Reading a nanobody interface on bS20, one substitution at a time

The target is the small ribosomal subunit protein bS20 from Opitutae, a bacterial protein that binds ribosomal RNA. The binder is a nanobody of 121 residues. Everything here, structures and binding effects alike, is computed; nothing has been measured in a laboratory. Both chains are numbered sequentially from their first residue.

Target sequence: MANTKSAIKNIRKTAGQTQRNMAIKSRLKTLKKKVVVAAESGDKDATKVAAIAFVSALDKAAKTKIIHQNSARRLKASCAKYIFA

Starting design: QVQLQESGGGLVQAGGSLRLSCAASGRDIDYFNMGWYRQAPGKERELVATIDFFDAKTYADSVRGRFTIARDNAKNTVYLQMNSLNPEDTAVYYCNAEEALSPRSPDYDYWGQGTQVTVSS

Predicted structure:
């Protein structure tokens, strides 16, 4: 009885975590594309806006451990040229 | 899953040049941090160059100014242009791919089989 309830709970918990992780990663990929597209068009204001949104989403993902903190740090450093240039 | 295959290694005289290629299959490298590492006999594997998610590049101090990393997303390939080679550059060179949006590094690291570079004096 207890093992059966625990097994069902673990299946549901794992599925929910997988869906959230995929959604957060998908948003990061979408924001990355916006940065790249804006940068290629030469629109510095749009590039900065998109880069700030990417960093914000990246910080949230790192805080919740969906993205490794070292990966987030490297990506933020790469983004700095779009924000402070 | 991504598979990496290096090519372009070989024997070259000091002062010469080589271009290494790392062809990827299975996944789009546009969403990966890519890198070149090398391991000389009796030494630990060391970082040579990286190109990240936004094309930001880093180089080991020993190769800065001589080596250039580049990514061609259309060919799903990463290159390492090696100029002004010296015997200390002799090593097996490995391509590495790290998924940039990973919760655990390096669990999403992928490695090629390596390509030998030999620089004769």
């Amino acid at each position: 009885m207890a093992n059966t309830k625990s097994a069902i709970k673990n299946i549901r918990k794992t599925a929910g975590q997988t869906q959230r992780n995929m959604a957060i990663k998908s948003r990061l990929k979408t924001l990355k594309k916006k940065v790249v597209v804006a940068a290629e068009s030469g629109d510095k204001d749009a590039t900065k806006v998109a880069a700030i949104a990417f960093v914000s989403a990246l910080d949230k993902a790192a805080k919740t451990k969906i993205i490794h903190q070292n990966s987030a740090r490297r990506l933020k450093a790469s983004c700095a040229k779009y924000i402070f240039a | 899953q991504v598979q990496l295959q290096e090519s372009g290694g070989g024997l070259v005289q000091a002062g010469g040049s080589l271009r290494l290629s790392c062809a990827a299959s299975g996944r789009d490298i546009d969403y990966f941090n890519m890198g070149w590492y090398r391991q000389a006999p009796g030494k630990e594997r060391e970082l040579v160059a990286t190109i990240d998610f936004f094309d930001a590049k880093t180089y080991a101090d020993s190769v800065r100014g001589r080596f250039t990393i580049a990514r061609d997303n259309a060919k799903n390939t990463v290159y390492l242009q090696m100029n002004s080679l010296n015997p200390e550059d002799t090593a097996v060179y490995y391509c590495n791919a790290e998924e940039a949006l990973s919760p655990r590094s390096p669990d999403y690291d992928y490695w090629g089989q390596g390509t030998q570079v030999t620089v004769s004096s």

The nanobody sits mainly on helical parts of the target, with a loop at I66, I67 and H68 also in reach. This surface is rich in lysine but has greasy spots between the charges. In the starting model, binder D30 in CDR1 forms a salt bridge with target K32, and binder Y31 lies against target K29. In CDR2, D52 hydrogen-bonds to target S78, F53 rests on K32, F54 and L75, and F54 covers a wider patch: K32, V35, F54, S78, C79 and Y82. In CDR3, E98 pairs with target R74, L101 contacts L28 and I67, the S102 backbone bonds to the H68 backbone, and S105 touches H68. Each design below changes the current lead, which at first is this starting design. Try answering each question before reading on.

Is the D52E variant predicted to strengthen or weaken binding to the target?
Prediction: weaken it. The starting design stays the current lead. D52, in CDR2, hydrogen-bonds to target S78, while E52 has no reliably modelled placement. The acid is kept but lengthened, so the extra length probably suits this spot poorly.

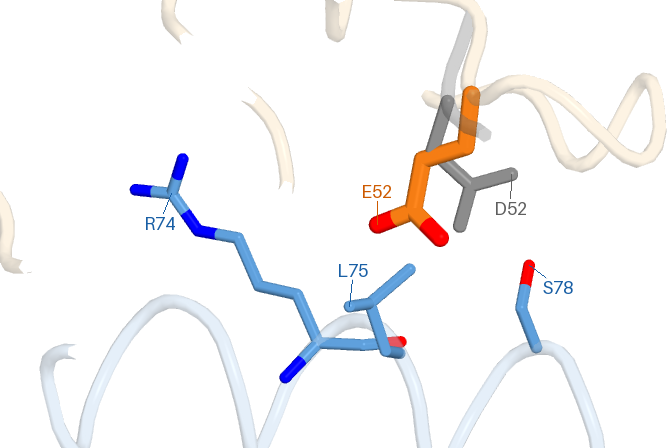
D52E, with the old side chain in gray, the new one in orange and target residues R74, L75 and S78 in blue, the variant being laid onto the earlier design's pose. Only one of the repeated predictions is pictured each time, with dashes for its possible hydrogen bonds; a bond that most other predictions lack is treated as absent in the text.

Does S102N make this binder stickier to the target?
Prediction: no, less sticky. The current lead is unchanged. S102, in CDR3, joins its backbone to that of target H68. The model gives no dependable position for N102, so the fate of that bond is unclear. The larger side chain may disturb a tight backbone contact.

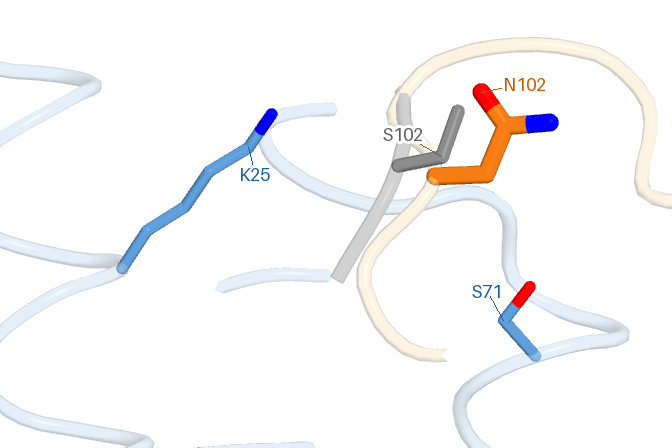
S102N, with target residues K25 and S71 drawn.

Could you say whether D52W is a favourable change for binding the target?
Prediction: no, unfavourable. The lead stays as it was. This substitution swaps the small acid that bonds to target S78 for a large aromatic ring, and the model cannot settle where W52 goes. Loss of charge and added bulk are both plausible causes.

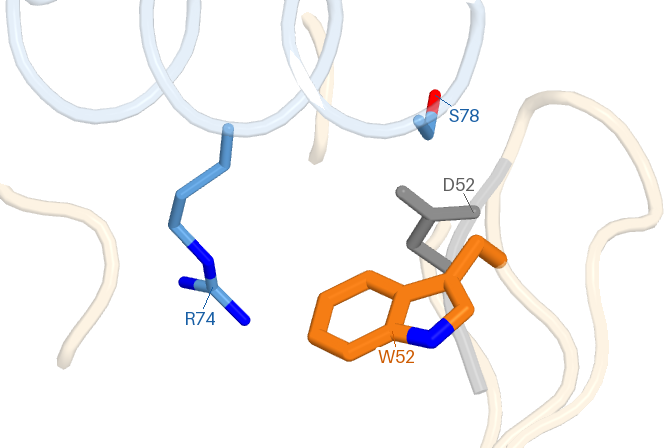
D52W, with target residues R74 and S78 drawn.

Does F53H reduce the binder's affinity for the target?
Prediction: yes, affinity seems to decrease, and by a large margin. The starting design remains the lead. F53, in CDR2, lies against target K32, F54 and L75; H53 cannot be placed with confidence. Histidine is aromatic too, but more polar, which probably suits the greasy F54 and L75 less well.

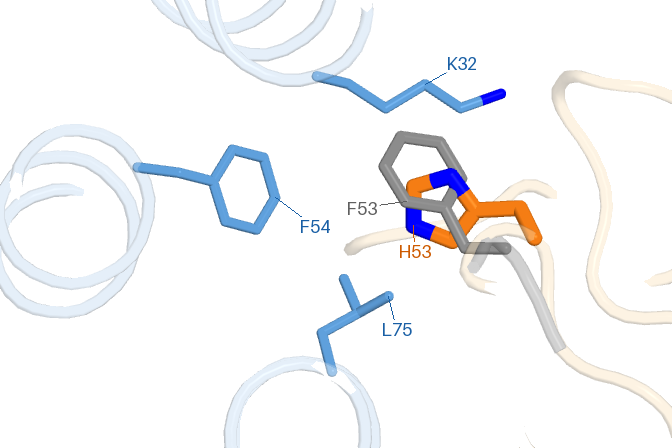
F53H, with target residues K32, F54 and L75 drawn and the variant laid onto the earlier design's pose.

Is the R104S variant predicted to strengthen or weaken binding to the target?
Prediction: strengthen it. R104S is carried forward as the current lead. Residue 104, in CDR3, grazes target H68 both before and after, so the contacts do not explain the gain. Removing a positive charge near a lysine-rich surface may help.

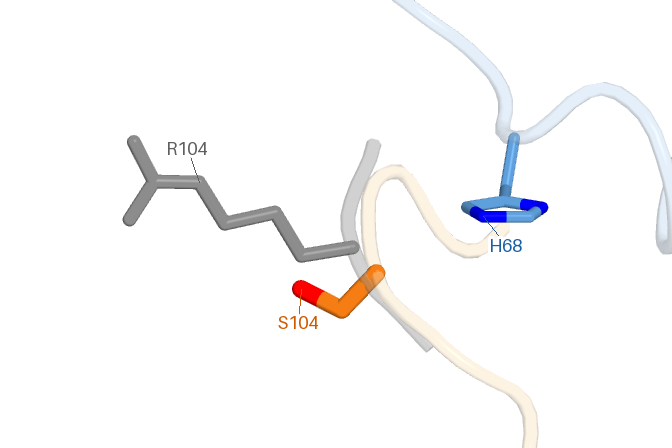
R104S, with target residue H68 drawn.

Does S102T make this binder stickier to the target?
Prediction: no, much less sticky. The lead with S104 stands. S102 still offers its backbone to the backbone of target H68, and T102 has no trustworthy modelled position. Threonine keeps the hydroxyl but adds a methyl group, so even modest extra bulk may be unwelcome here.

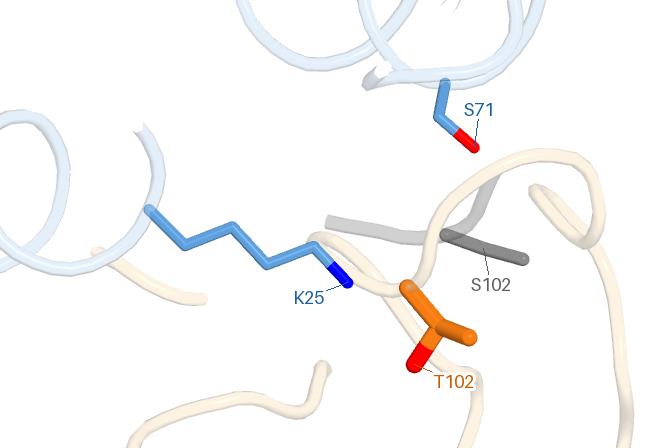
S102T, with target residues K25 and S71 drawn and the variant laid onto the earlier design's pose.

Could you say whether A56R is a favourable change for binding the target?
Prediction: no, unfavourable. The lead keeps A56. This CDR2 alanine makes only light contact with target K81, whereas R56 lies along it. That is more contact, but between two positively charged side chains, and their repulsion may outweigh it.

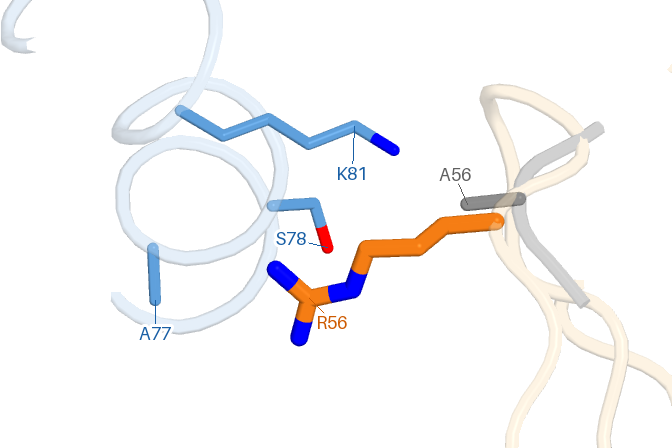
A56R, with target residues A77, S78 and K81 drawn.

Does F53W reduce the binder's affinity for the target?
Prediction: yes, affinity seems to decrease. The lead keeps F53. W53 retains the contacts with target K32, F54 and L75 and the backbone bond to K32, and adds K29. Elsewhere, binder L101 gains K25, and binder D55 is no longer close to the like-charged E40. The contact list alone would not foretell a loss, but the whole pose shifts, perhaps because the larger ring does not fit the original arrangement.

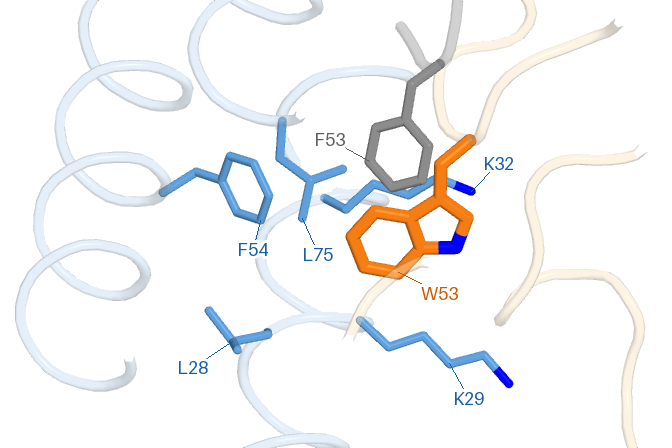
F53W, with target residues L28, K29, K32, F54 and L75 drawn.

Is the F54I variant predicted to strengthen or weaken binding to the target?
Prediction: weaken it, by a large margin. The lead is unchanged. The binder's F54 covers target K32, V35, F54, S78, C79 and Y82, and I54 has no settled place in the model. Isoleucine is greasy but smaller and not aromatic, so it probably cannot fill the same broad patch.

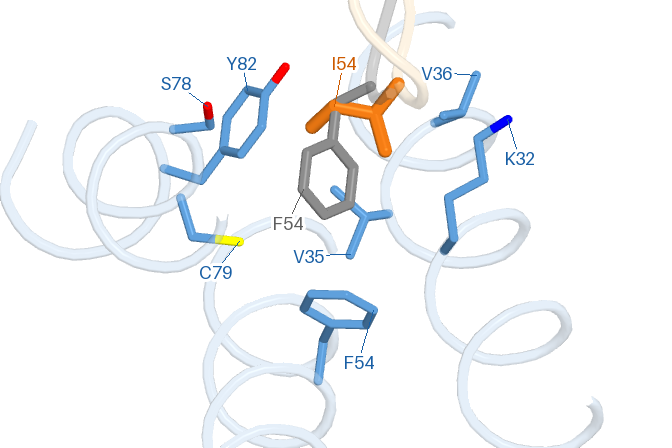
F54I, with target residues K32, V35, V36, F54, S78, C79 and Y82 drawn and the variant laid onto the earlier design's pose.

Does S105N make this binder stickier to the target?
Prediction: no, less sticky. The lead keeps S105. This CDR3 serine lightly touches target H68, and N105 does the same while also reaching N70. The added contact is slight, and nothing in the contacts accounts for the loss.

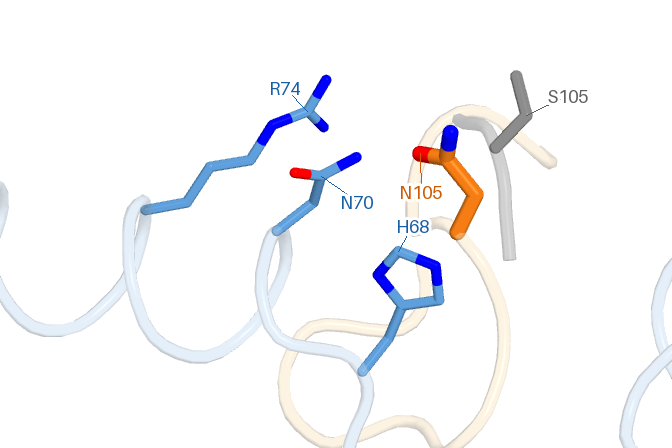
S105N, with target residues H68, N70 and R74 drawn and the old binder laid onto the new pose.

Could you say whether Y31E is a favourable change for binding the target?
Prediction: yes, favourable. Y31E joins R104S in the current lead. Y31, in CDR1, lies against target K29; E31 keeps that contact and forms salt bridges with both K25 and K29. Binder D30 loses its salt bridge with K32, so the gain has a cost. An acid facing two lysines is a likely reason for the net benefit.

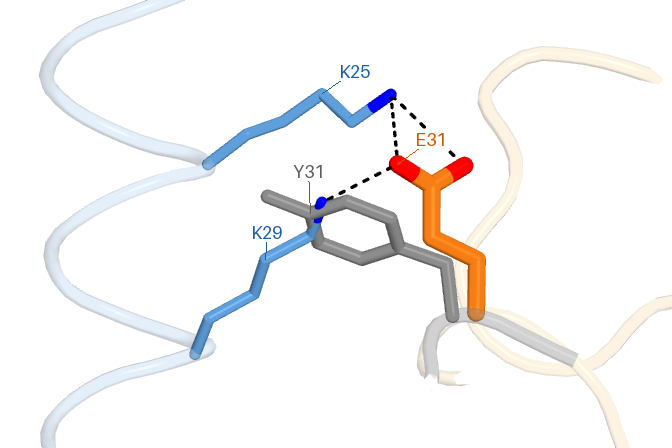
Y31E, with target residues K25 and K29 drawn.

Does E99D reduce the binder's affinity for the target?
Prediction: yes, affinity seems to decrease, and greatly. The lead keeps E99. Neither E99 nor D99, in CDR3, holds a steady contact with the target, so the interface offers no explanation. An indirect effect on the loop's shape is possible, but it is not shown.

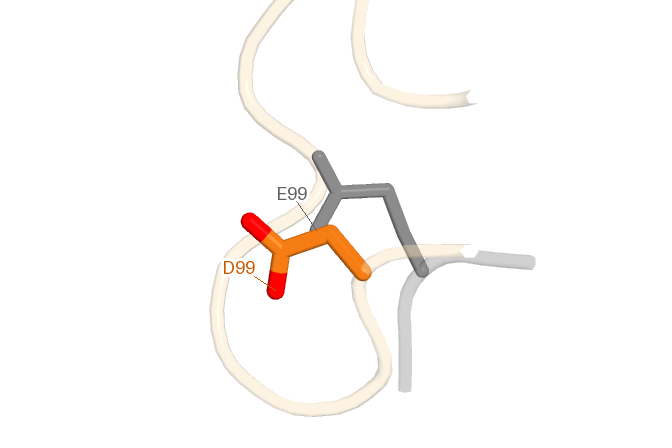
E99D, with no target residue close enough to be drawn.

Is the L101R variant predicted to strengthen or weaken binding to the target?
Prediction: weaken it, by a large margin. The lead keeps L101. This CDR3 leucine rests on target I67, and R101 cannot be positioned reliably. Trading a greasy side chain for a positive charge probably loses the match to I67 and adds repulsion on a lysine-rich surface.

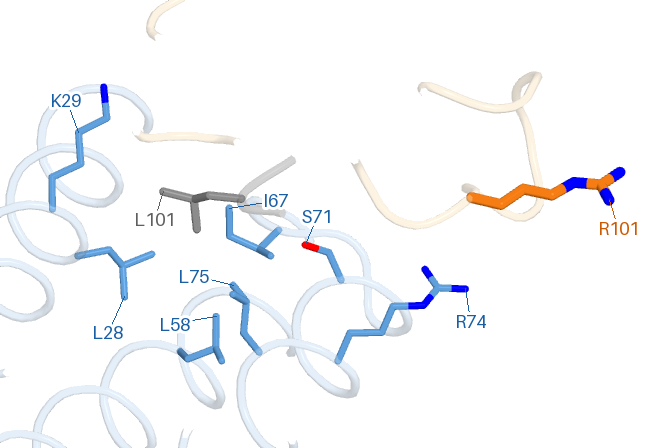
L101R, with target residues L28, K29, L58, I67, S71, R74 and L75 drawn and the variant laid onto the earlier design's pose.

Does D52F make this binder stickier to the target?
Prediction: no, far less sticky. The lead keeps D52, which in this model forms a salt bridge with target K81 instead of its earlier bond to S78. F52 has no confident placement. Phenylalanine cannot supply the negative charge that K81 favours, a likely part of the loss.

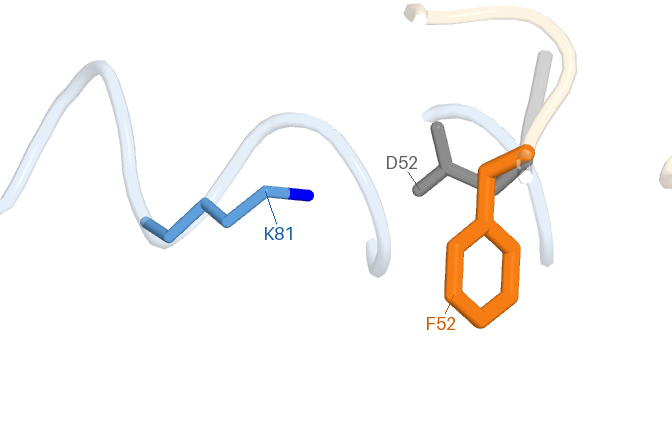
D52F, with target residue K81 drawn and the variant laid onto the earlier design's pose.

Could you say whether S104G is a favourable change for binding the target?
Prediction: no, unfavourable. The lead keeps S104. G104 grazes target H68 just as S104 does. Nearby, binder L101 gains contact with K25, but the S102 backbone loses a hydrogen bond to S71. Glycine's flexibility may loosen the loop enough to cost that bond.

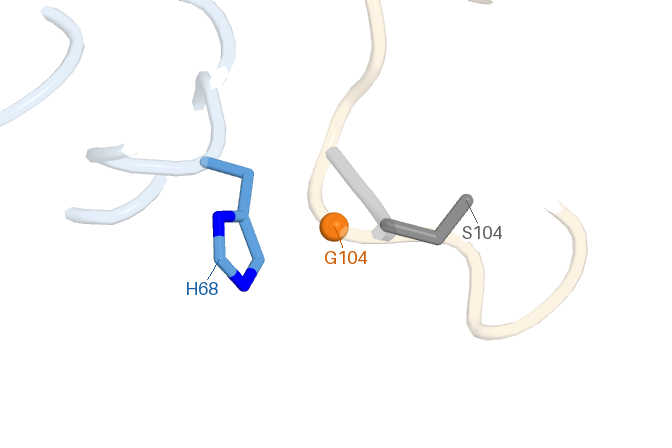
S104G, with target residue H68 drawn.

Does P103S reduce the binder's affinity for the target?
Prediction: no, affinity seems to increase. The current lead now carries R104S, Y31E and P103S. Residue 103, in CDR3, brushes target I66, I67 and H68 before and after, so the listed contacts do not explain the improvement. Serine is less rigid than proline, which may let the loop settle better.

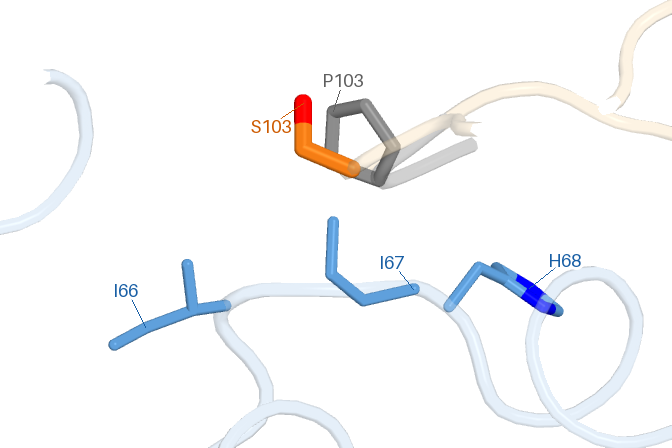
P103S, with target residues I66, I67 and H68 drawn.

Is the A56R variant, now tried on this newer lead, predicted to strengthen or weaken binding to the target?
Prediction: strengthen it. A56R is carried forward. A56 only skims target K81 and Y82, while R56 hydrogen-bonds to both the side chain and the backbone of S78. It still sits near the like-charged K81, and binder D52 loses its salt bridge with K81. The new bonds probably outweigh those costs. The same substitution was predicted to be harmful earlier, when R56 lay along K81 without these bonds. Y31E and P103S both came in between, so neither can be singled out for the reversal.

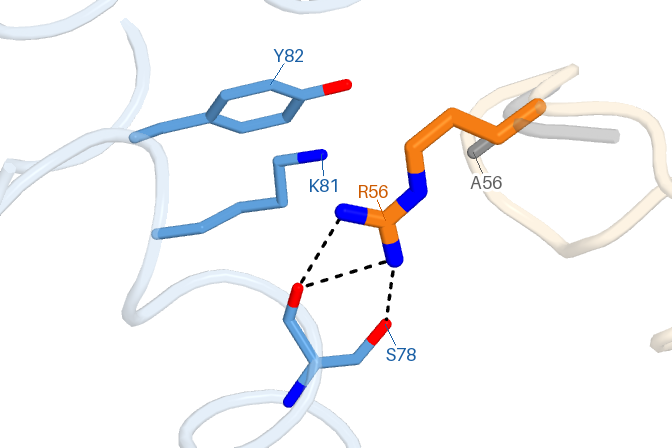
A56R on the newer lead, with target residues S78, K81 and Y82 drawn.

Does R56K make this binder stickier to the target?
Prediction: no, less sticky. The lead keeps R56. K56 gives up both hydrogen bonds to target S78 and only skims K81. Lysine keeps the positive charge but has fewer groups for hydrogen bonding, so charge alone is probably not what makes arginine useful here.

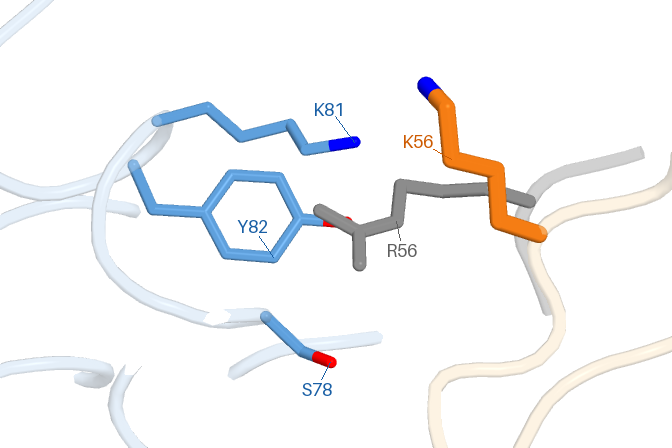
R56K, with target residues S78, K81 and Y82 drawn.

The best design overall therefore carries R104S, Y31E, P103S and A56R, and its predicted binding is far better than that of the starting design. Its interface is modelled with confidence.

Final design: QVQLQESGGGLVQAGGSLRLSCAASGRDIDEFNMGWYRQAPGKERELVATIDFFDRKTYADSVRGRFTIARDNAKNTVYLQMNSLNPEDTAVYYCNAEEALSSSSPDYDYWGQGTQVTVSS

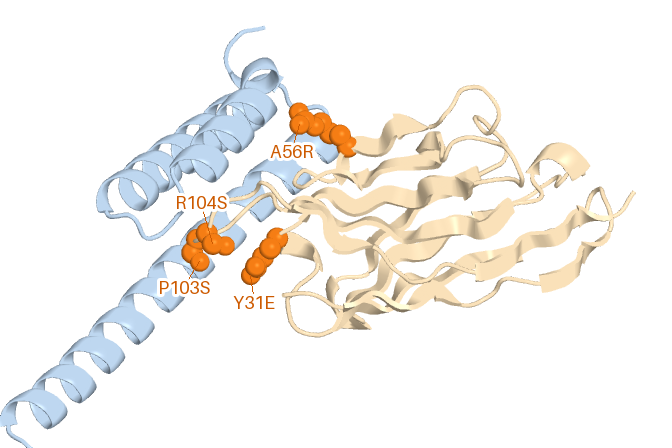
The whole final complex, with the target in pale blue, the binder in pale orange and the side chains that differ from the start as orange spheres.

What does this target want from a binder? The predictions favor acids facing its lysines. Binder E31 is the clearest case, bridging K25 and K29, and in the final model D28 and D30 also pair with K29, while D107 pairs with R74. Position 52 favored aspartate over glutamate, tryptophan and phenylalanine, although all three were tried before R56 arrived and D52 lost its bridge to K81.

Between the charges, the predictions favor greasy side chains of the right size. Phenylalanine is preferred at 53 over histidine and tryptophan, and at 54 over isoleucine. Leucine at 101 reaches K25, L28, I67 and L75 in the final model, and arginine there is predicted to be very costly.

Near the H68 loop, small residues do best. Serine at 102 is favored over asparagine and threonine, and its backbone bonds to H68 and S71. Serine is also favored at 103 over proline, at 104 over arginine and glycine, and at 105 over asparagine, though direct contacts explain little of this. E99 is best left alone, for reasons the interface does not reveal.

A positive charge needs a specific partner. Arginine at 56 is favored when it bonds to S78, but not in the earlier setting where it merely lay along K81, and lysine is no substitute. The things to avoid are unpaired positive charge, a polar replacement for F53, and extra bulk at 52 or 102. It also pays to retest a substitution once its surroundings have changed.